The target is the small subunit of exodeoxyribonuclease 7 from Cyanobacteriota, with this sequence: MPRAKKSADNWNYETSVEQVEAIITDLETGDLPLADIFEQFEKAVTELKKCDNFLQDKQQQAQLLIETLIPESDEQVS

The starting design is a 76-residue minibinder: DDEDKELEEEDDKRERLEKLLDLMKVIEENKKDIKEYIEILMMILMKIGEIGPEDDDGFLELAEKLLELLDDEDDD

Folding the sequences together gives this model.
């Protein structure tokens, strides 16, 4: 398992969630040194912020598509 | 015949709308999951803060960052 290889370009929502879940599991087990706990917390916060941004972006895209399918005459009358 | 075609087109629009509404529901469920992860992390952080030094500003900063993520989800 190559540890030095970073996937610098392609962030992935599902992989990010898996990382957060693994971090939570490790933190709940309580076997980590204090320095590793801080590192894992910062990683989890970073990934959760990325997840939140991704979901907001997808929500906006879906909303725009929904608006395309809704009849204009009903929405525009008000 | 033409009416059957028109009804089939309305079914297609309805089906696509239903899939988009289902997607919106999945997005909302995932946003809830993200909030749950934030809350779990905050609970763990507070537990660690009880054991650590009394004036541990590093843990408080992380807690504030987690709280900011929850507030961003409440975008009214």
């Amino acid at each position: 398992m190559p540890r030095a290889k970073k996937s610098a370009d392609n962030w992935n929502y599902e992989t990010s969630v898996e990382q957060v879940e693994a971090i939570i599991t490790d933190l709940e087990t309580g076997d980590l040194p204090l320095a590793d706990i801080f590192e894992q917390f910062e990683k989890a916060v970073t990934e959760l912020k990325k997840c939140d941004n991704f979901l907001q972006d997808k929500q906006q895209q879906a909303q725009l598509l929904i608006e395309t399918l809704i009849p204009e005459s009903d929405e525009q009358v008000s | 015949d033409d009416e059957d075609k028109e009804l089939e087109e309305e079914d297609d629009k309805r089906e696509r709308l239903e899939k988009l509404l289902d997607l919106m529901k999945v997005i909302e469920e995932n946003k809830k999951d993200i909030k749950e992860y934030i809350e779990i992390l905050m609970m763990i952080l507070m537990k660690i803060g009880e054991i650590g030094p009394e004036d541990d500003d590093g843990f408080l900063e992380l807690a504030e960052k987690l709280l900011e993520l929850l507030d961003d989800e409440d975008d009214d």

The site is a long, mostly helical surface, where greasy target residues such as Ile24, Phe41, Leu48 and Ile66 lie among polar ones such as Glu21, Asp52 and Gln59. The binder covers it with two helices. Every structure and effect below comes from comparing computed models, and none is measured. Each variant is built on the template, meaning the best design so far.

Problem: Binder Asn30 hydrogen-bonds to target Tyr13 and rests against it and Leu55. What does histidine in its place do?

Solution: The variant scores level with the template. Histidine keeps the same contacts, so either polar side chain seems to serve.

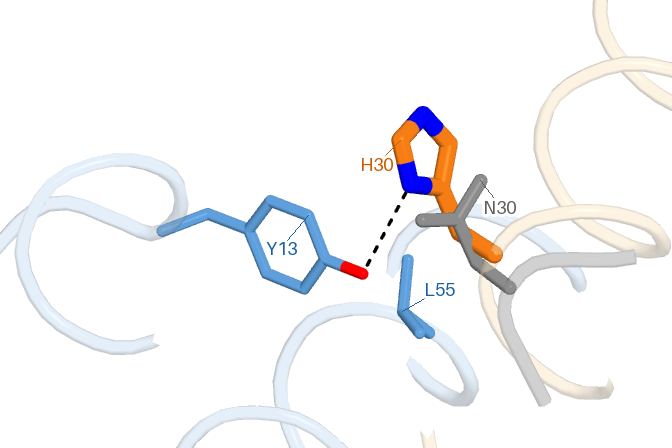
Histidine in place of Asn30 near target Tyr13 and Leu55, with the old side chain gray, the new one orange and target residues blue. In every panel, a dashed line is a polar contact in that particular model; a bond that most other predictions lack is treated as absent in the text.

Problem: Binder Lys31 meets target Leu55 and hydrogen-bonds to Gln59, Ile34 touches Leu48 and Cys51, Ile44 touches Leu27, Glu28 and Phe41, and Ile48 grazes Ile37 and Phe41. What follows from phenylalanine in place of Lys31, methionine in place of both Ile34 and Ile44, and serine in place of Ile48?

Solution: The set is computed to be unfavorable. Phe31 adds contact with target Gln56 but cannot form the hydrogen bond, and Met34 loses target Leu48. Either loss could matter, but neither is tested alone.

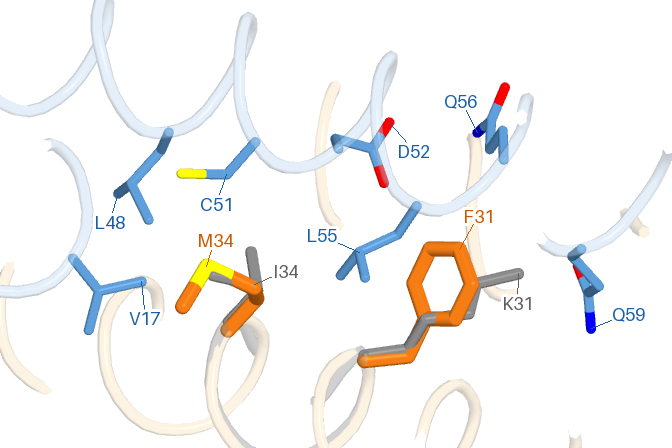
Phenylalanine in place of Lys31 and methionine in place of Ile34, near target Leu48, Cys51, Leu55 and Gln59.

Problem: Binder Leu17 lies against target Ile66. How does tyrosine fare in its place?

Solution: The computed effect is neutral. The ring also reaches target Ile70, without evident benefit.

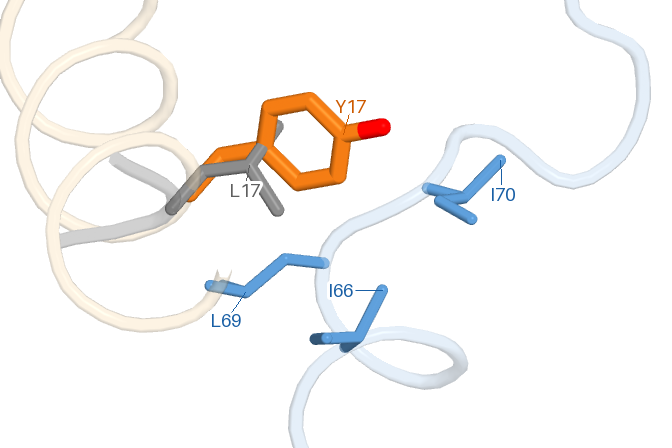
Tyrosine in place of Leu17, near target Ile66, Leu69 and Ile70.

Problem: What about glutamine in place of binder Lys31, the partner of target Leu55 and Gln59?

Solution: This scores on a par with the template. Glutamine preserves both the packing and the hydrogen bond, suggesting that the positive charge is dispensable.

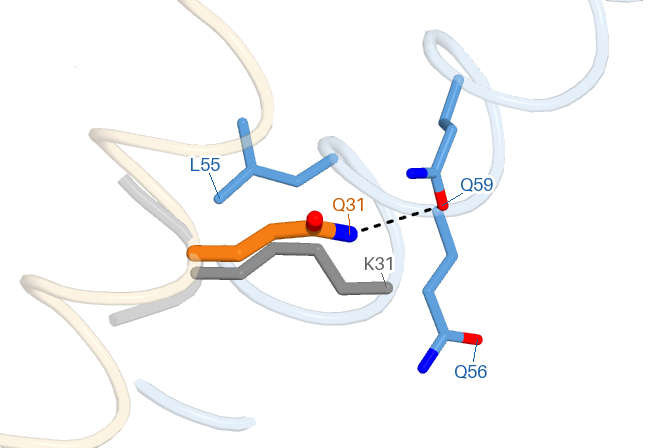
Glutamine in place of Lys31, near target Leu55, Gln56 and Gln59.

Problem: Binder Asp56 only brushes target Phe38. What is the effect of asparagine in its place?

Solution: The prediction hardly moves. Asparagine stays just as peripheral, probably leaving the charge little to influence.

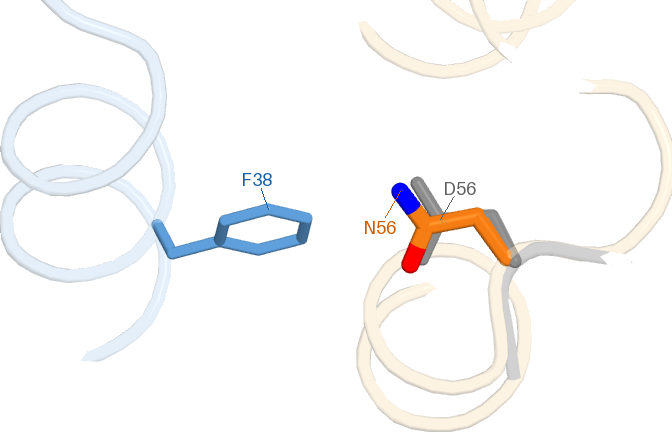
Asparagine in place of Asp56, near target Phe38.

Problem: Binder Ile44 sits against target Leu27, Glu28 and Phe41. What happens with arginine in its place?

Solution: The variant scores about the same. Arginine forms a salt bridge with target Glu28 but leaves the two greasy partners, so gain and loss may cancel.

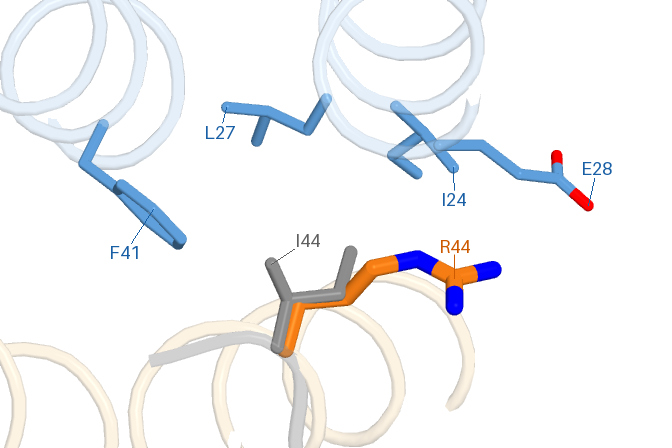
Arginine in place of Ile44, near target Leu27, Glu28 and Phe41.

Problem: Gly52, in the binder's loop, makes no steady contact with the target. What does tyrosine in its place do?

Solution: The edit is computed to be favorable, and this variant becomes the template. The ring settles on target Leu34, probably covering a greasy surface that glycine, with no side chain, leaves open.

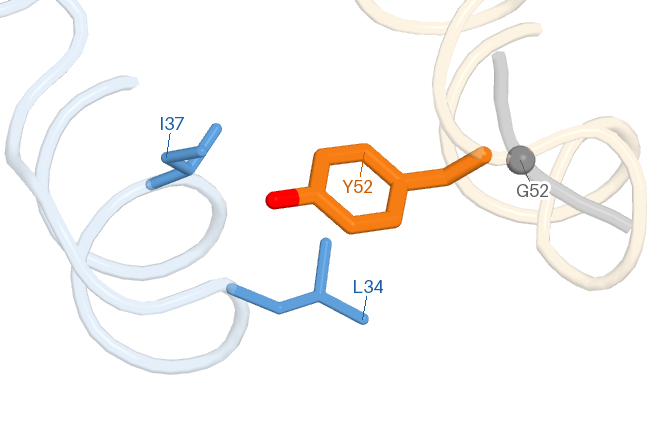
Tyrosine in place of Gly52, near target Leu34 and Ile37.

Problem: Binder Leu20 touches target Ala62, Leu65 and Ile66, Met24 touches Gln59 and Ala62, Ile48 touches Ile37 and Phe41, and Tyr52 touches Leu34. What comes of arginine in place of Leu20, valine in place of Met24, leucine in place of Ile48 and aspartate in place of Tyr52?

Solution: Together they score below the template. Arg20 hydrogen-bonds to the backbone of target Leu65 but brings charge into a greasy patch, while the shorter Val24 and Asp52 scarcely reach the target. Leu48 keeps its predecessor's partners. Lost packing is a plausible cause, though no single edit can be blamed.

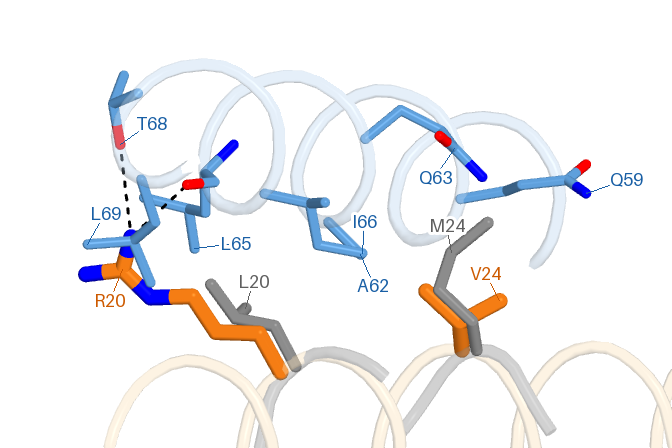
Arginine in place of Leu20 and valine in place of Met24, near target Ala62, Leu65, Ile66 and Leu69.

Problem: How does tryptophan do in place of binder Tyr52, which covers target Leu34?

Solution: It scores alongside the template, so tyrosine stays. The larger ring adds target Ile37 and Phe38, but binder Phe59 loses Phe38, so the packing may simply be redistributed.

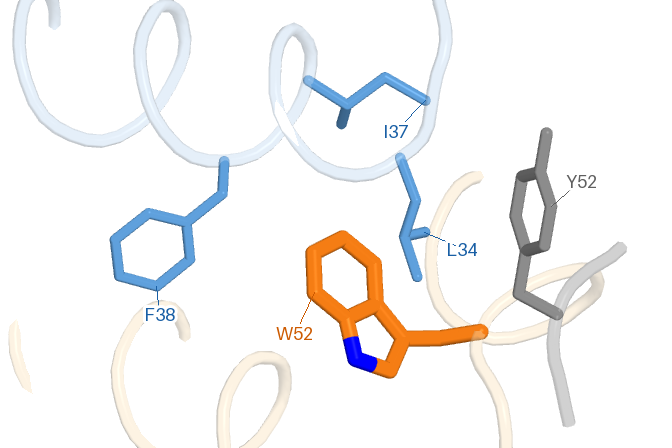
Tryptophan in place of Tyr52, near target Leu34, Ile37 and Phe38.

Problem: Binder Lys13 leans on target Leu69. What does arginine in its place do?

Solution: The edit is computed to be neutral. Arginine, also long and positive, makes the same contact.

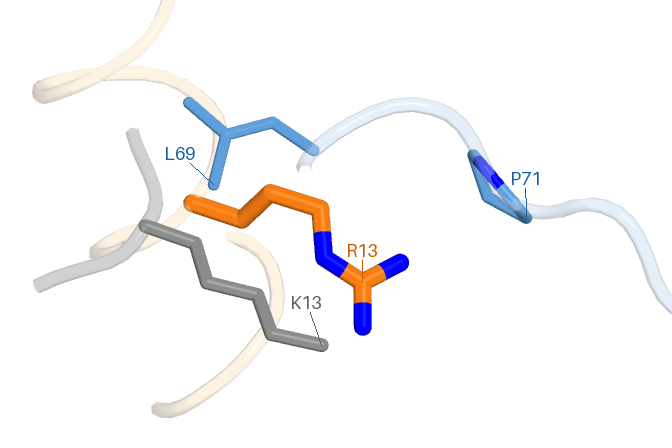
Arginine in place of Lys13, near target Leu69 and Pro71.

Problem: What about isoleucine in place of binder Leu17, next to target Ile66?

Solution: No clear difference is predicted. Isoleucine shifts to target Leu69 while binder Leu21 picks up Ile66, which apparently keeps the patch covered.

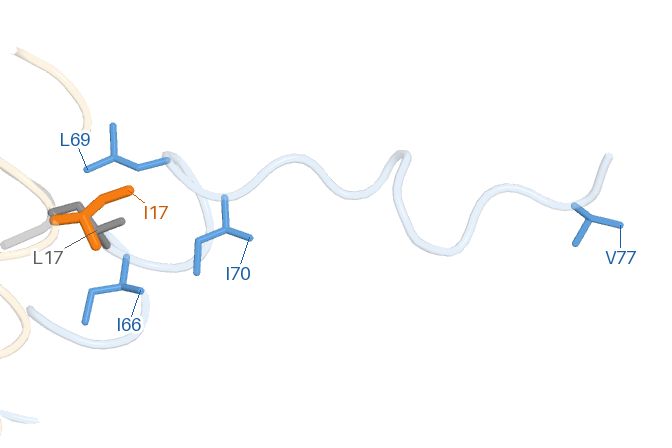
Isoleucine in place of Leu17, near target Ile66, Leu69 and Ile70.

Problem: Binder Ile44 contacts target Leu27, Glu28 and Phe41, Leu45 contacts Phe41, Tyr52 contacts Leu34, and Phe59 contacts Phe38. What results from methionine in place of Ile44, isoleucine in place of Leu45, glutamate in place of Tyr52 and glutamine in place of Phe59?

Solution: The combination is computed to be unfavorable. Met44 adds target Ile24 and Ile45 keeps Phe41, but binder Glu52 and Gln59 merely graze target Leu34. Trading two rings for polar groups beside a greasy surface is a likely cost, although the edits are not separated.

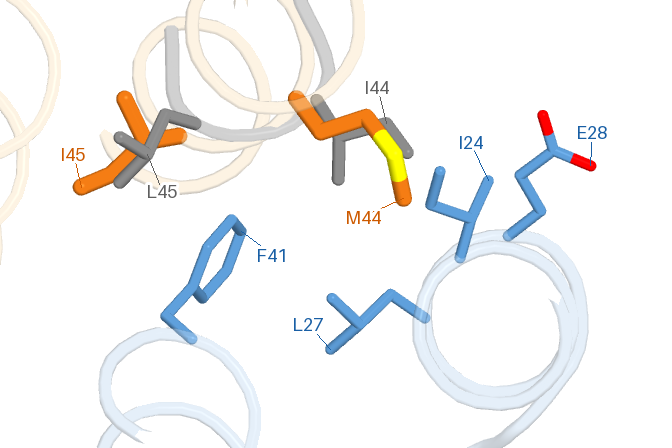
Methionine in place of Ile44 and isoleucine in place of Leu45, near target Ile24, Leu27, Glu28 and Phe41.

Problem: Binder Glu28 lightly touches target Gln59. What happens with isoleucine in its place?

Solution: The variant scores far below the template. Isoleucine finds no steady partner, binder Leu17 and Met24 lose their packing, and binder Leu23 moves onto target Lys58, Gln61 and Ala62. The first helix may have shifted, since the faint original contact cannot explain so large a drop.

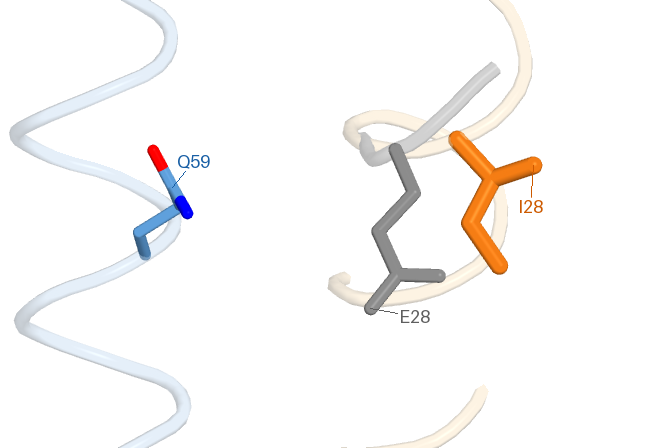
Isoleucine in place of Glu28, near target Gln59.

Problem: Binder Leu45 touches target Phe41, Lys65 touches Val45 and forms a salt bridge with Glu42, Leu69 touches Lys49, and Glu73 has no steady partner. What follows from asparagine in place of Leu45, glutamate in place of Lys65, isoleucine in place of Leu69 and leucine in place of Glu73?

Solution: This variant scores above the template and replaces it, with all four edits carried forward. Asn45 stays on target Phe41, Glu65 pairs with target Lys49, Ile69 adds target Leu48 and Asp52, and Leu73 also rests on Asp52. Broader packing and less negative charge near that aspartate may help, but the credit belongs to the group.

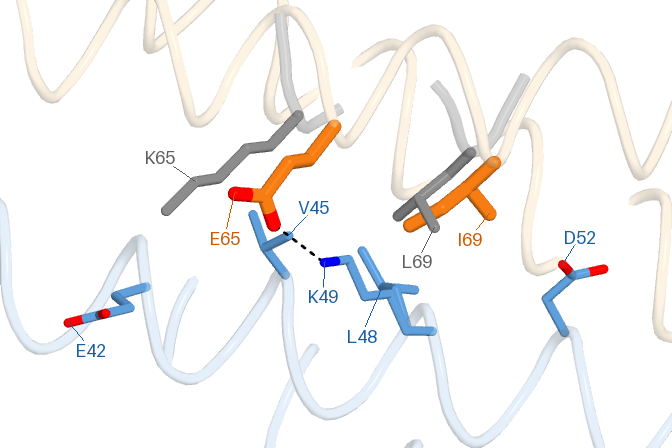
Glutamate in place of Lys65 and isoleucine in place of Leu69, near target Glu42, Val45, Leu48, Lys49 and Asp52.

Problem: Binder Glu65 touches target Val45 and forms a salt bridge with Lys49. How does tryptophan fare in its place?

Solution: The computed outcome is essentially unchanged. Tryptophan keeps only Val45, suggesting that the salt bridge is not essential.

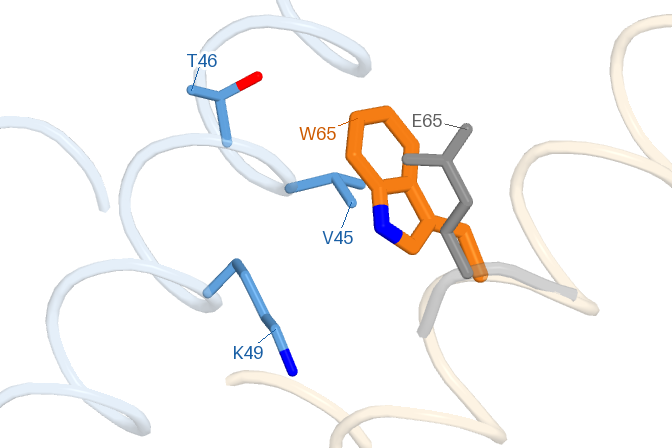
Tryptophan in place of Glu65, near target Val45, Thr46 and Lys49.

Problem: Asp76, the binder's last residue, has no steady contact with the target. What does asparagine in its place do?

Solution: The edit is computed to be favorable and joins the template. Asparagine lies against target Gln56 and hydrogen-bonds to it. A neutral amide can both donate and accept hydrogen bonds, and it may also ease repulsion between the acidic tail and target Asp52.

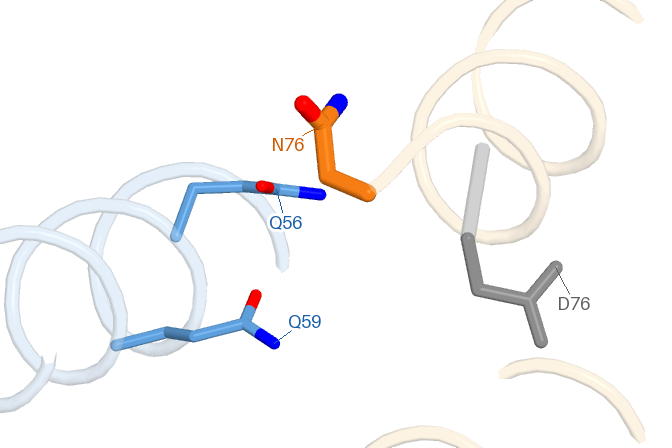
Asparagine in place of Asp76, near target Gln56 and Gln59, with the old binder laid onto the new pose.

Problem: Binder Asp72 presses against the like-charged target Asp52 and makes a backbone hydrogen bond to Gln56. What is the effect of serine in its place?

Solution: The variant scores even with the template, which is kept. Serine removes the charge clash and hydrogen-bonds to both residues, so the contacts do not explain the absence of a gain.

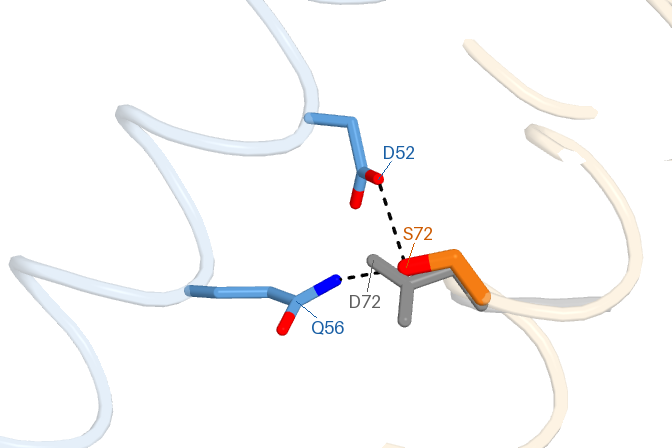
Serine in place of Asp72, near target Asp52 and Gln56.

The best design carries Tyr52, Asn45, Glu65, Ile69, Leu73 and Asn76. It scores far above the start, and its interface is predicted with confidence. Its sequence is: DDEDKELEEEDDKRERLEKLLDLMKVIEENKKDIKEYIEILMMINMKIGEIYPEDDDGFLELAEELLEILDDLDDN

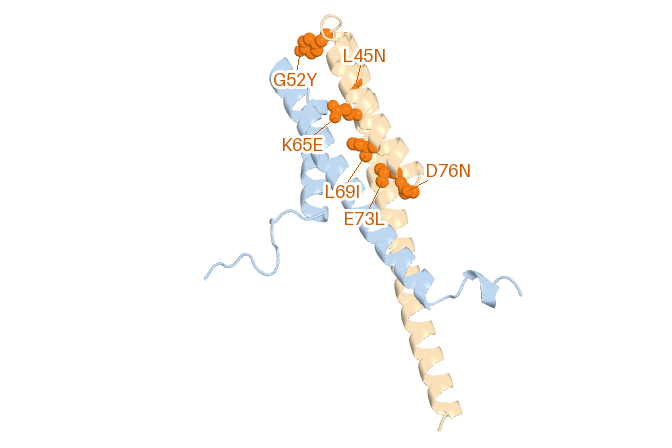
The final complex, with the target pale blue, the binder pale orange and side chains that differ from the start as orange spheres.

For this target, the predictions favor continuous hydrophobic cover with polar partners along the edges. Binder Leu17, Leu20, Met24 and Ile27 cover the target from Leu55 to Ile70, while binder Ile34, Tyr37 and Leu41 cover Leu48, Ile24 and Phe41. Binder Phe59, Leu62, Leu66 and Ile69 follow the target from Phe38 to Lys49. A large aromatic at binder position 52 suits target Leu34.

At the edges, the models favor hydrogen-bonding side chains at binder positions 30 and 31, facing target Tyr13 and Gln59, and a neutral amide at 76, facing target Gln56. Binder Glu28, which hydrogen-bonds to target Gln59 in the final model, is best kept. The clearest thing to avoid is isoleucine in its place, followed by combinations that put short or polar side chains against the greasy patches. An extra contact or salt bridge does not by itself ensure better predicted binding.